Swaps in a minibinder directed at phenolic acid decarboxylase

The target is a phenolic acid decarboxylase from Gammaproteobacteria, an enzyme that removes carbon dioxide from hydroxycinnamic acids. The site is a pocket of largely aromatic and aliphatic strand residues, bordered by loops and short helical segments.

Target sequence: MRFERNDLSGFLGKSFIYNYDQGWRYELHVKNATTIDYRVHSGIVGGRWVKDQTVHISRVGAAIYRVSWAEPTGTSVALTLNLEDYVVHGAIYFPRWIVDEPEKIACYQNDHLPLMEAYRDAGPIYPTHVIDSFATLIYMR

Starting binder sequence: MDDDDRFERDGSLIFLIQLLLVLAEQGNTEPAERLVAAFRASDDPHRRELAEELAERVREIKAR

Folding the sequences together gives this model.
């Protein structure tokens, strides 16, 4: 049985909690077809919501959804959620400059978007650093 | 001002801190230490508080 790629009704409006193998617990709220809110539950920056992140959402299986975005810094994120098997996979690519000079993003980035984009455009981008990890989906509502 | 008043699209910081702690566990603590220094120099008390939390975590990793 095929699924309708344009039917996101099994995903929109829902909240998900998942535990990465490294011990990071995230919460994702799918606000609408182009917008998510998310937070990490604990740790140094735990409990704080990132709200209104613009994303691309695609249905790639009957219960499988992909969420992806690029940040003003050039950091790129891709999440795949398999709601049938309770699996999440996350990949985050960081431009080299962010790791070489992390102080450049120590500010409240939304107050300094042109600066973040200027750093993105200046680079260096390569080699990138990557977080690539599986998580277990533990809650869906 | 509490964290909710500063709650916004600060997602790069969440992901970066996780990466920097991974690097620190692999023996490269310099990027995390640079971020600590930048947070300590901030005029925002929330950033200064984050500096001390990050510094403590780095110290714990180094002690392993």
């Amino acid at each position: 049985m095929r699924f309708e790629r344009n039917d996101l009704s099994g995903f929109l409006g829902k909240s998900f909690i998942y535990n990465y193998d490294q011990g990071w617990r995230y919460e994702l709220h799918v606000k609408n077809a182009t917008t998510i809110d998310y937070r990490v539950h604990s740790g140094i920056v735990g409990g704080r919501w990132v709200k209104d992140q613009t994303v691309h959402i695609s249905r790639v299986g009957a219960a499988i959804y992909r969420v992806s975005w690029a940040e003003p810094t050039g950091t790129s994120v891709a999440l795949t959620l398999n709601l049938e098997d309770y699996v999440v996979h996350g990949a985050i690519y960081f431009p080299r400059w962010i790791v070489d000079e992390p102080e450049k993003i120590a500010c409240y980035q939304n107050d300094h978007l042109p600066l973040m984009e200027a750093y993105r455009d200046a680079g260096p981008i390569y080699p990138t650093h990557v977080i690539d990890s599986f998580a277990t989906l533990i809650y869906m509502r | 001002m509490d964290d909710d008043d500063r709650f916004e699209r600060d997602g790069s910081l969440i992901f970066l801190i996780q990466l920097l702690l991974v690097l620190a566990e692999q023996g490269n603590t310099e990027p995390a230490e640079r971020l600590v220094a930048a947070f300590r120099a901030s005029d925002d008390p929330h950033r200064r508080e984050l500096a001390e939390e990050l510094a403590e975590r780095v110290r714990e990793i180094k002690a392993r």

The 64-residue binder has an N-terminal loop and three helices. Its first helix lies in the pocket, the second runs beside target Pro102 and Ala106, and the third borders target Ile44. All structures and binding effects described here are computed, not measured. Each variant is built on and compared with the incumbent, the best design so far, which changes only where stated.

F39Q/H46G alters binder Phe39, which rests on target Ala106, and binder His46, which grazes target Tyr108. With these swaps, the binder is expected to bind far less tightly. The glutamine only brushes target Ile105, the glycine has no steady partner, and other second-helix contacts lapse. Lost hydrophobic bulk may unseat that helix, although glycine could also destabilize the third.

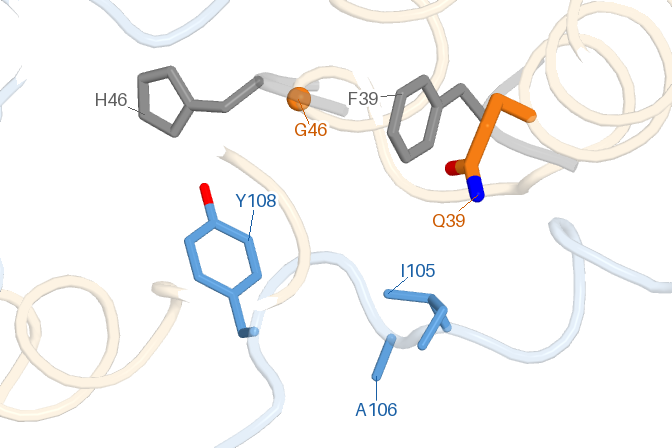
F39Q/H46G near target Ile105, Ala106 and Tyr108, with old side chains gray, new ones orange and target residues blue. Each close-up shows one of several predicted models, with close polar atoms joined by dashes; the description keeps to bonds found in a majority of the models.

In G11L/R34M, binder Gly11 lies loosely against target Tyr38, Val50 and Glu71, while binder Arg34 touches target Pro102, pairs with Glu103 and hydrogen-bonds to the Asp100 backbone. Relative to the incumbent, the swaps seem to strongly disfavor complex formation in the model. The leucine reaches target Glu71 and Pro72, but methionine keeps only the Pro102 contact. The missing polar bonds may be responsible, or leucine may strain a turn that suits glycine.

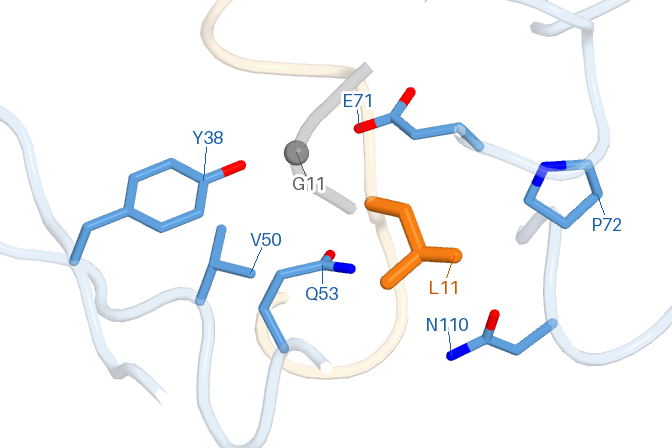
G11L near target Tyr38, Val50, Glu71 and Pro72.

L21F/L35F/A38D replaces binder Leu21, barely touching target Ile44; Leu35, on target Pro102 and Ala106; and Ala38, against target Glu103. This variant is predicted to engage the target much less strongly than the incumbent. Binder Phe21 takes up target Trp24 as binder Val22 leaves it, and binder Phe35 loses target Ala106. The aspartate sits against target Glu103, so both poor fit and charge repulsion are plausible.

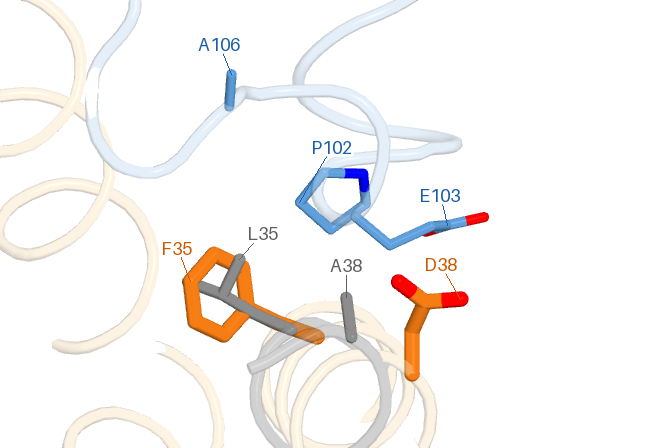
L35F/A38D beside target Pro102, Glu103 and Ala106.

D10H/R34K/D44Q revisits binder Arg34 and changes binder Asp10, which skims target Cys107 to Gln109, and Asp44, which hydrogen-bonds to target Tyr108. Carrying these swaps, the design is predicted to be about as strong a binder as the incumbent. Histidine meets target Pro72, and glutamine barely reaches Tyr108. Lysine loses the salt bridge but, unlike methionine, keeps the bond to target Asp100, suggesting that this bond matters more.

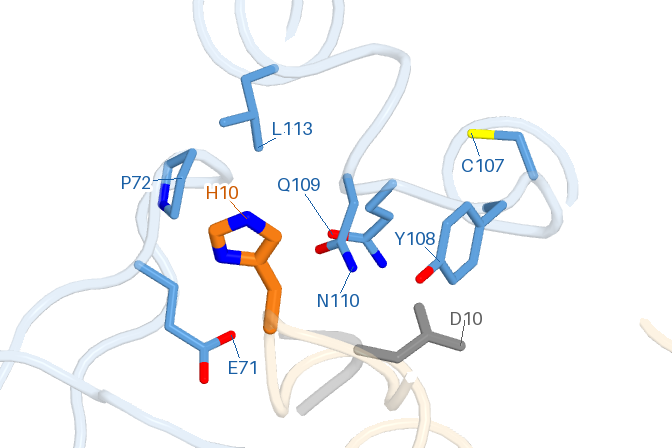
D10H near target Glu71, Pro72, Tyr108 and Gln109.

R47M/L50T concerns the third helix. Binder Arg47 lies on target Tyr108 and bonds to the Ala106 and Cys107 backbone, close to the like-charged Arg48; binder Leu50 covers target Ile44 and Val45. The binder is expected to bind about as tightly as before. Methionine lies along target Ala106 to Tyr108, and threonine hydrogen-bonds to Arg48. New packing and relief of repulsion may offset the lost contacts.

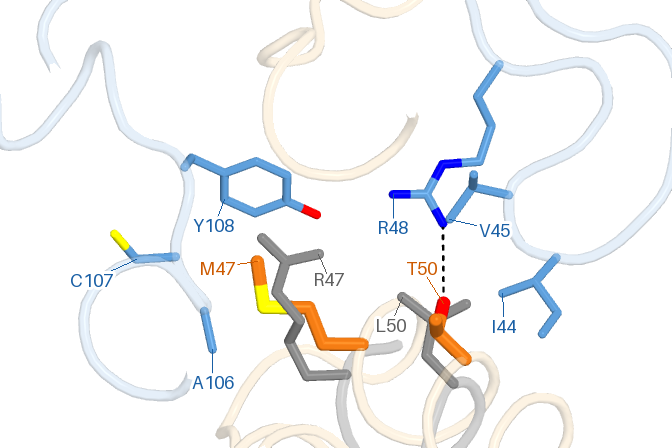
R47M/L50T with target Ile44, Val45, Arg48 and Ala106 to Tyr108.

F15L/F39S shrinks binder Phe15, enclosed by target Tyr26, Tyr38, Trp69, Val77, Ile92 and Phe94, and binder Phe39, on target Ala106. The modelled effect is to disfavor complex formation heavily. Leucine retains only target Ile92 and Phe94, and serine hardly touches Ala106. An underfilled aromatic pocket is a likely cause, though position 39 has again lost a hydrophobic side chain.

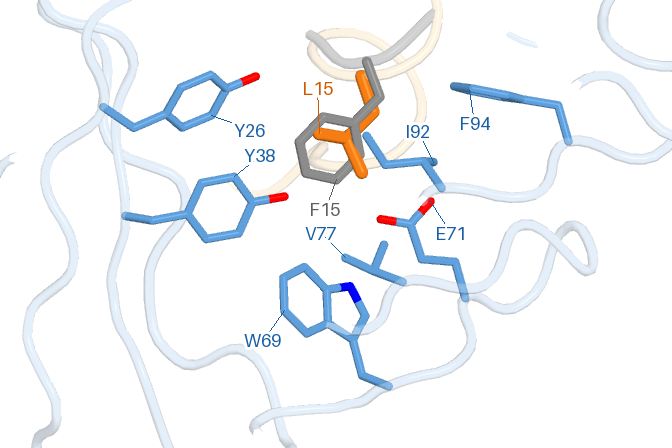
F15L among target Tyr26, Tyr38, Trp69, Val77, Ile92 and Phe94.

S12A/Q18N/L35F changes binder Ser12, hydrogen-bonded to target Glu71; Gln18, which packs against target Trp24 and Tyr26 and bonds to the latter; and Leu35, on target Pro102 and Ala106. The variant is computed to engage the target far less strongly. Alanine touches target Gln109 but forfeits the bond, asparagine keeps its bond but packs only on Trp24, and phenylalanine again loses Ala106. These losses may add up.

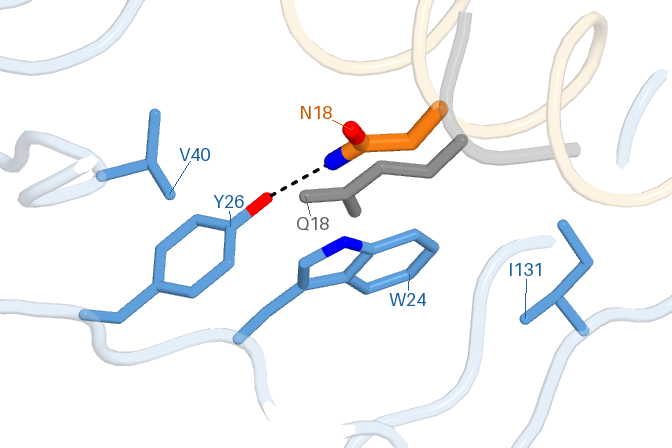
Q18N beside target Trp24 and Tyr26.

S12D/I14F replaces binder Ser12, bonded to target Glu71, and binder Ile14, on target Val40 and Val45. Carrying both, the design is predicted to be a stronger binder and becomes the incumbent. Aspartate hydrogen-bonds to target Thr73, Thr75 and Gln109, while phenylalanine rests on Val45. The new polar network plausibly outweighs the nearby negative charge of target Glu71, although the swaps are not tested separately.

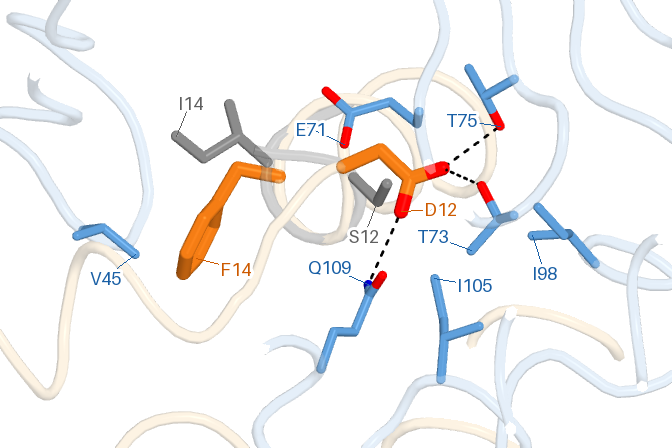
S12D/I14F with target Val45, Glu71, Thr73, Thr75 and Gln109.

D12A/F15I/L19F alters binder Asp12 in that network, Phe15 in the aromatic pocket, and Leu19, on target Phe94, His129 and Ile131. With these swaps, the binder is expected to bind much less tightly. Alanine barely touches target Glu71, and isoleucine, like leucine earlier, reaches only Ile92 and Phe94. Binder Phe19 adds target Val99, which apparently cannot make up for these losses.

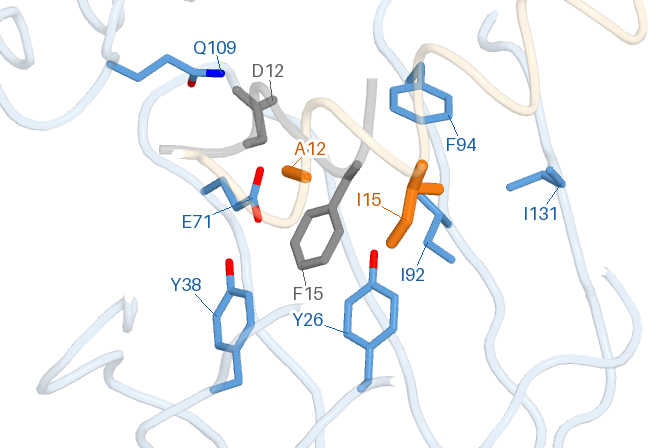
F15I/D12A with target Tyr26, Tyr38, Glu71, Ile92, Phe94 and Gln109.

D10S/S42N/E53R changes binder Asp10, lying on target Tyr108 with a backbone bond to Gln109; Ser42, which has no steady partner; and Glu53, on target Ile44. The swaps seem to favor complex formation in the model, and all are carried forward. Serine hydrogen-bonds to target Glu71 and Gln109, asparagine grazes Ala106 and Cys107, and arginine bonds to the Ile44 backbone. Binder Glu8 also pairs its backbone with target Trp49, so the gain may partly reflect a reseated loop.

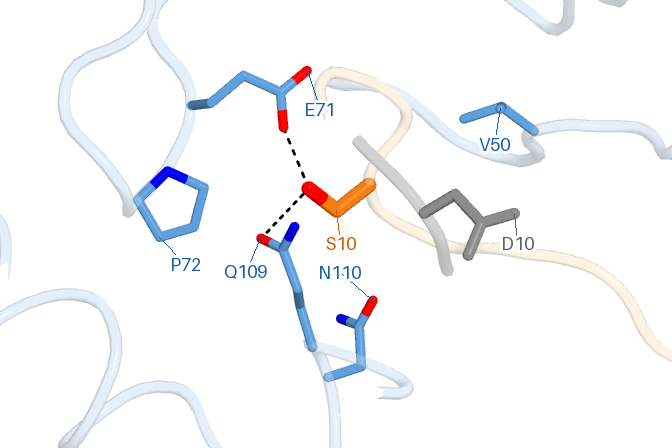
D10S near target Glu71, Pro72 and Gln109, with the old binder laid onto the new pose.

In E8Y/L16I/L35D, binder Glu8 starts salt-bridged to target Arg48, with backbone bonds to Trp49 and Lys51. Binder Leu16 touches target Phe94, Ile98, Pro102 and Ile105, and binder Leu35 touches target Pro102. The variant is predicted to engage the target less strongly. Tyrosine preserves the backbone bonds but not the salt bridge, and isoleucine loses target Phe94. Aspartate bonds to the backbone of target Glu103 but approaches its negative charge, so each swap has a possible cost.

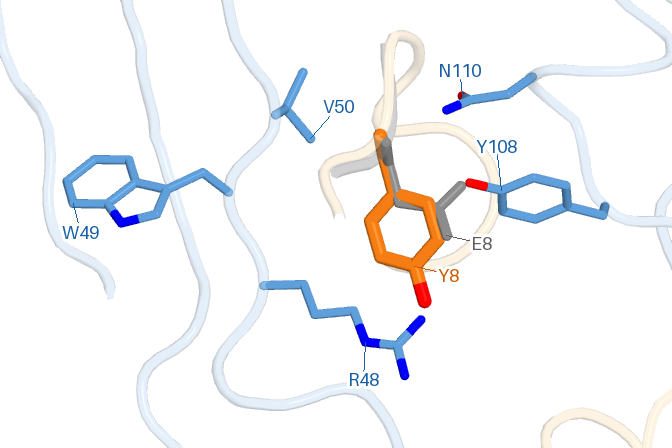
E8Y beside target Arg48, Trp49, Val50 and Tyr108.

I17V/L19Y/L50I changes binder Ile17, loosely near target Trp24, Ile44 and Val45; Leu19, on target Phe94, His129 and Ile131; and Leu50, on target Ile44 and Val45. The design is predicted to be a stronger binder and becomes the incumbent. Valine settles on target Val45, and isoleucine keeps the leucine's partners. Tyrosine adds target Val99 and Val130 and hydrogen-bonds to His129. Its ring and hydroxyl offer the clearest explanation, though their contribution is not isolated.

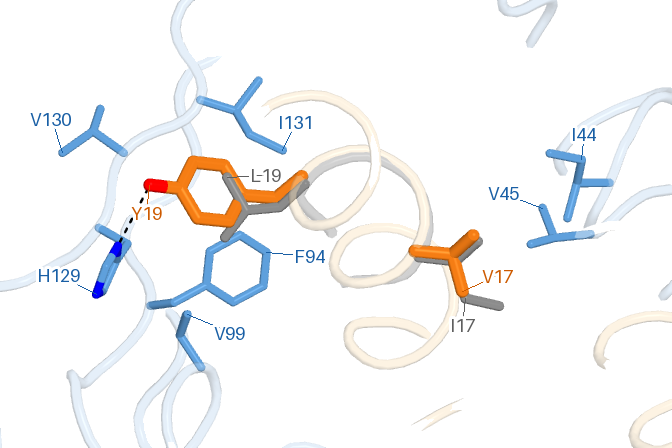
L19Y/I17V with target Val45, Phe94, Val99 and His129 to Ile131.

F7M/F14L/L21R replaces binder Phe7, on target Trp49 and Lys51; Phe14, on target Val45 and Val50; and Leu21, on target Trp24. The binder is expected to bind far less tightly. Methionine loses target Trp49, leucine loses Val50, and arginine only brushes Gln22 and Trp24. Reduced hydrophobic coverage is a likely cause, and the backbone bond from binder Glu8 to target Lys51 also lapses.

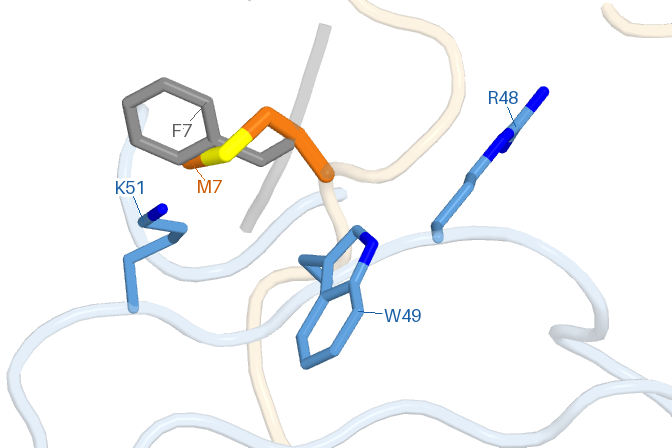
F7M beside target Arg48, Trp49 and Lys51.

E8D/F39L/H46F alters binder Glu8 and His46, both against target Arg48, and binder Phe39, on target Ala106. In the model, these swaps seem to leave complex formation essentially unaffected. Aspartate keeps the salt bridge and backbone bonds, leucine still covers target Ala106, and phenylalanine spans Val45, Gly46 and Arg48. Read alongside the glutamine and serine variants, this suggests that position 39 needs hydrophobicity more than a ring.

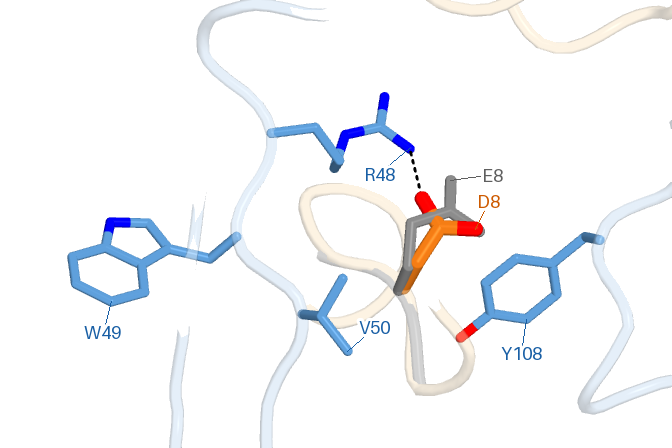
E8D beside target Arg48, Trp49, Val50 and Tyr108.

R9E/S10T/R53F changes binder Arg9, salt-bridged to target Asp52; Ser10, against target Gln109; and Arg53, bonded to the backbone of target Gly43 and Ile44. The variant is computed to engage the target less strongly. Glutamate moves to target Arg48 and Trp49, threonine bonds to the Gln109 backbone, and phenylalanine packs on Trp24 and Ile44 without hydrogen bonds. Binder Phe7 loses its packing, suggesting that charge reversal displaces the loop.

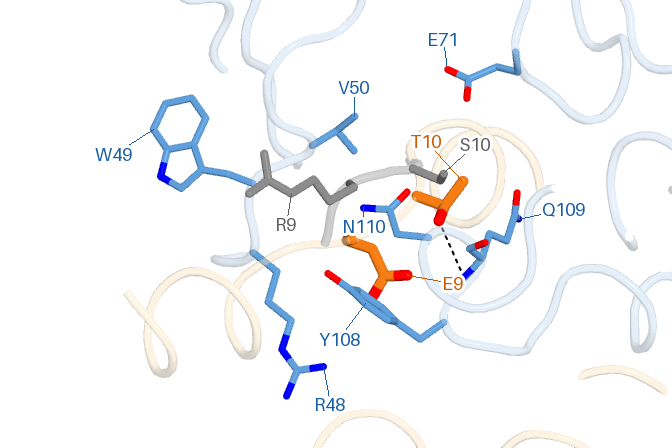
R9E/S10T near target Arg48, Trp49 and Gln109, with the old binder laid onto the new pose.

R47D/L54A/R57I alters binder Arg47, held against target Ala106 to Tyr108, and binder Leu54 and Arg57, which respectively graze and pack on target Ile44. Carrying these swaps, the design is predicted to be a much weaker binder. Alanine and isoleucine both contact target Ile44, but aspartate barely reaches Cys107 and Tyr108. It may be too short to replace either the bonds of arginine or the packing of methionine.

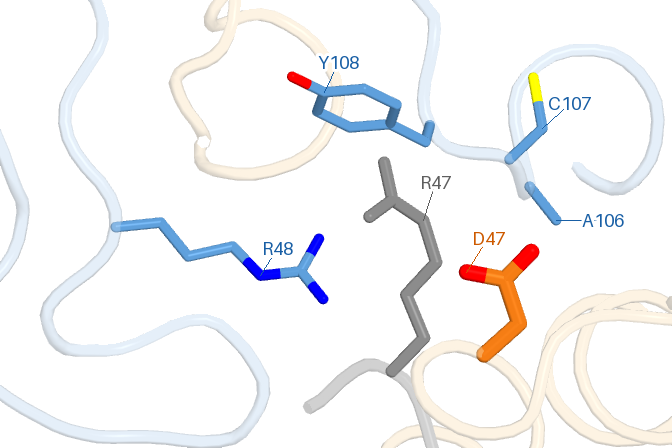
R47D near target Arg48, Ala106, Cys107 and Tyr108.

Q18I/L23Y/R47Q replaces binder Gln18, bonded to target Tyr26; Leu23, barely touching target Val99; and Arg47, against target Ala106 to Tyr108. The binder is expected to bind far less tightly. Isoleucine packs on target Trp24 and Tyr26 without the bond, tyrosine reaches His129, and glutamine holds only Cys107. The lost bond may matter, as may the loss of target Tyr108 packing, which methionine at position 47 preserves.

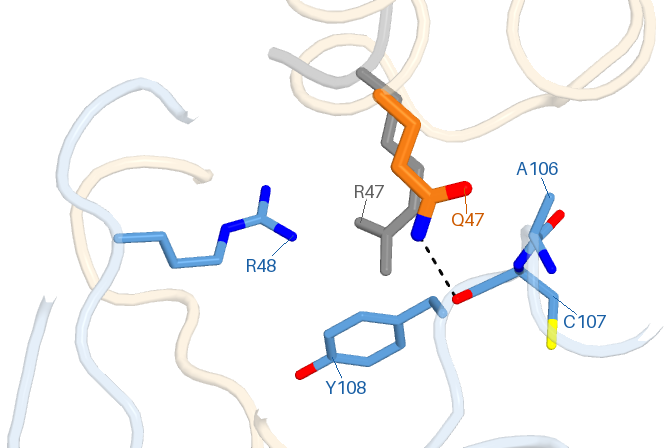
R47Q near target Arg48, Ala106, Cys107 and Tyr108.

D12Y/R53H changes binder Asp12, bonded to target Thr73, Thr75 and Gln109, and binder Arg53, bonded to the backbone of target Gly43 and Ile44. Relative to the incumbent, the swaps seem to strongly disfavor the modelled complex. Tyrosine contacts target Glu71, Ile105 and Gln109 but abandons both threonines, while histidine merely packs on Ile44. The ring's new contacts probably cannot replace the original hydrogen bonds.

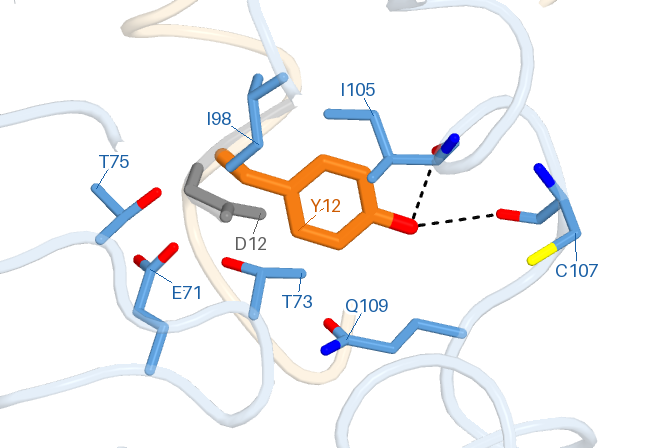
D12Y among target Glu71, Thr73, Thr75, Ile105 and Gln109.

The best design overall carries D10S/S12D/I14F/I17V/L19Y/S42N/L50I/E53R. It is predicted to bind far better than the starting design, with a confidently modelled interface.

Final binder sequence: MDDDDRFERSGDLFFLVQYLLVLAEQGNTEPAERLVAAFRANDDPHRREIAERLAERVREIKAR

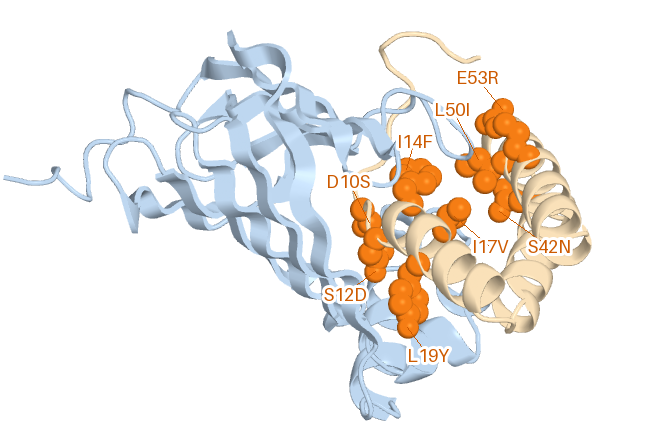
The whole final complex, with the target pale blue, the binder pale orange and side chains that differ from the start as orange spheres.

Because every variant combines swaps, preferences at single positions are inferences. The predictions favor a first helix that fills the pocket with binder Phe15, places Asp12 among target Thr73, Thr75 and Gln109, and extends Tyr19 to target His129. Binder Phe14 and Leu16 add hydrophobic coverage, and binder Gln18 bonds to target Tyr26.

Around this core, the predictions favor binder Phe7 on target Trp49, an acid at binder position 8 for target Arg48, and binder Arg9 for target Asp52. In the binder's other helices, they favor arginine or lysine at 34, leucine at 35, phenylalanine or leucine at 39, arginine or methionine at 47, and arginine at 53. They argue against aliphatic replacements at 15, alanine or tyrosine at 12, polar residues at 39, shorter polar residues at 47, and acids facing target Glu103.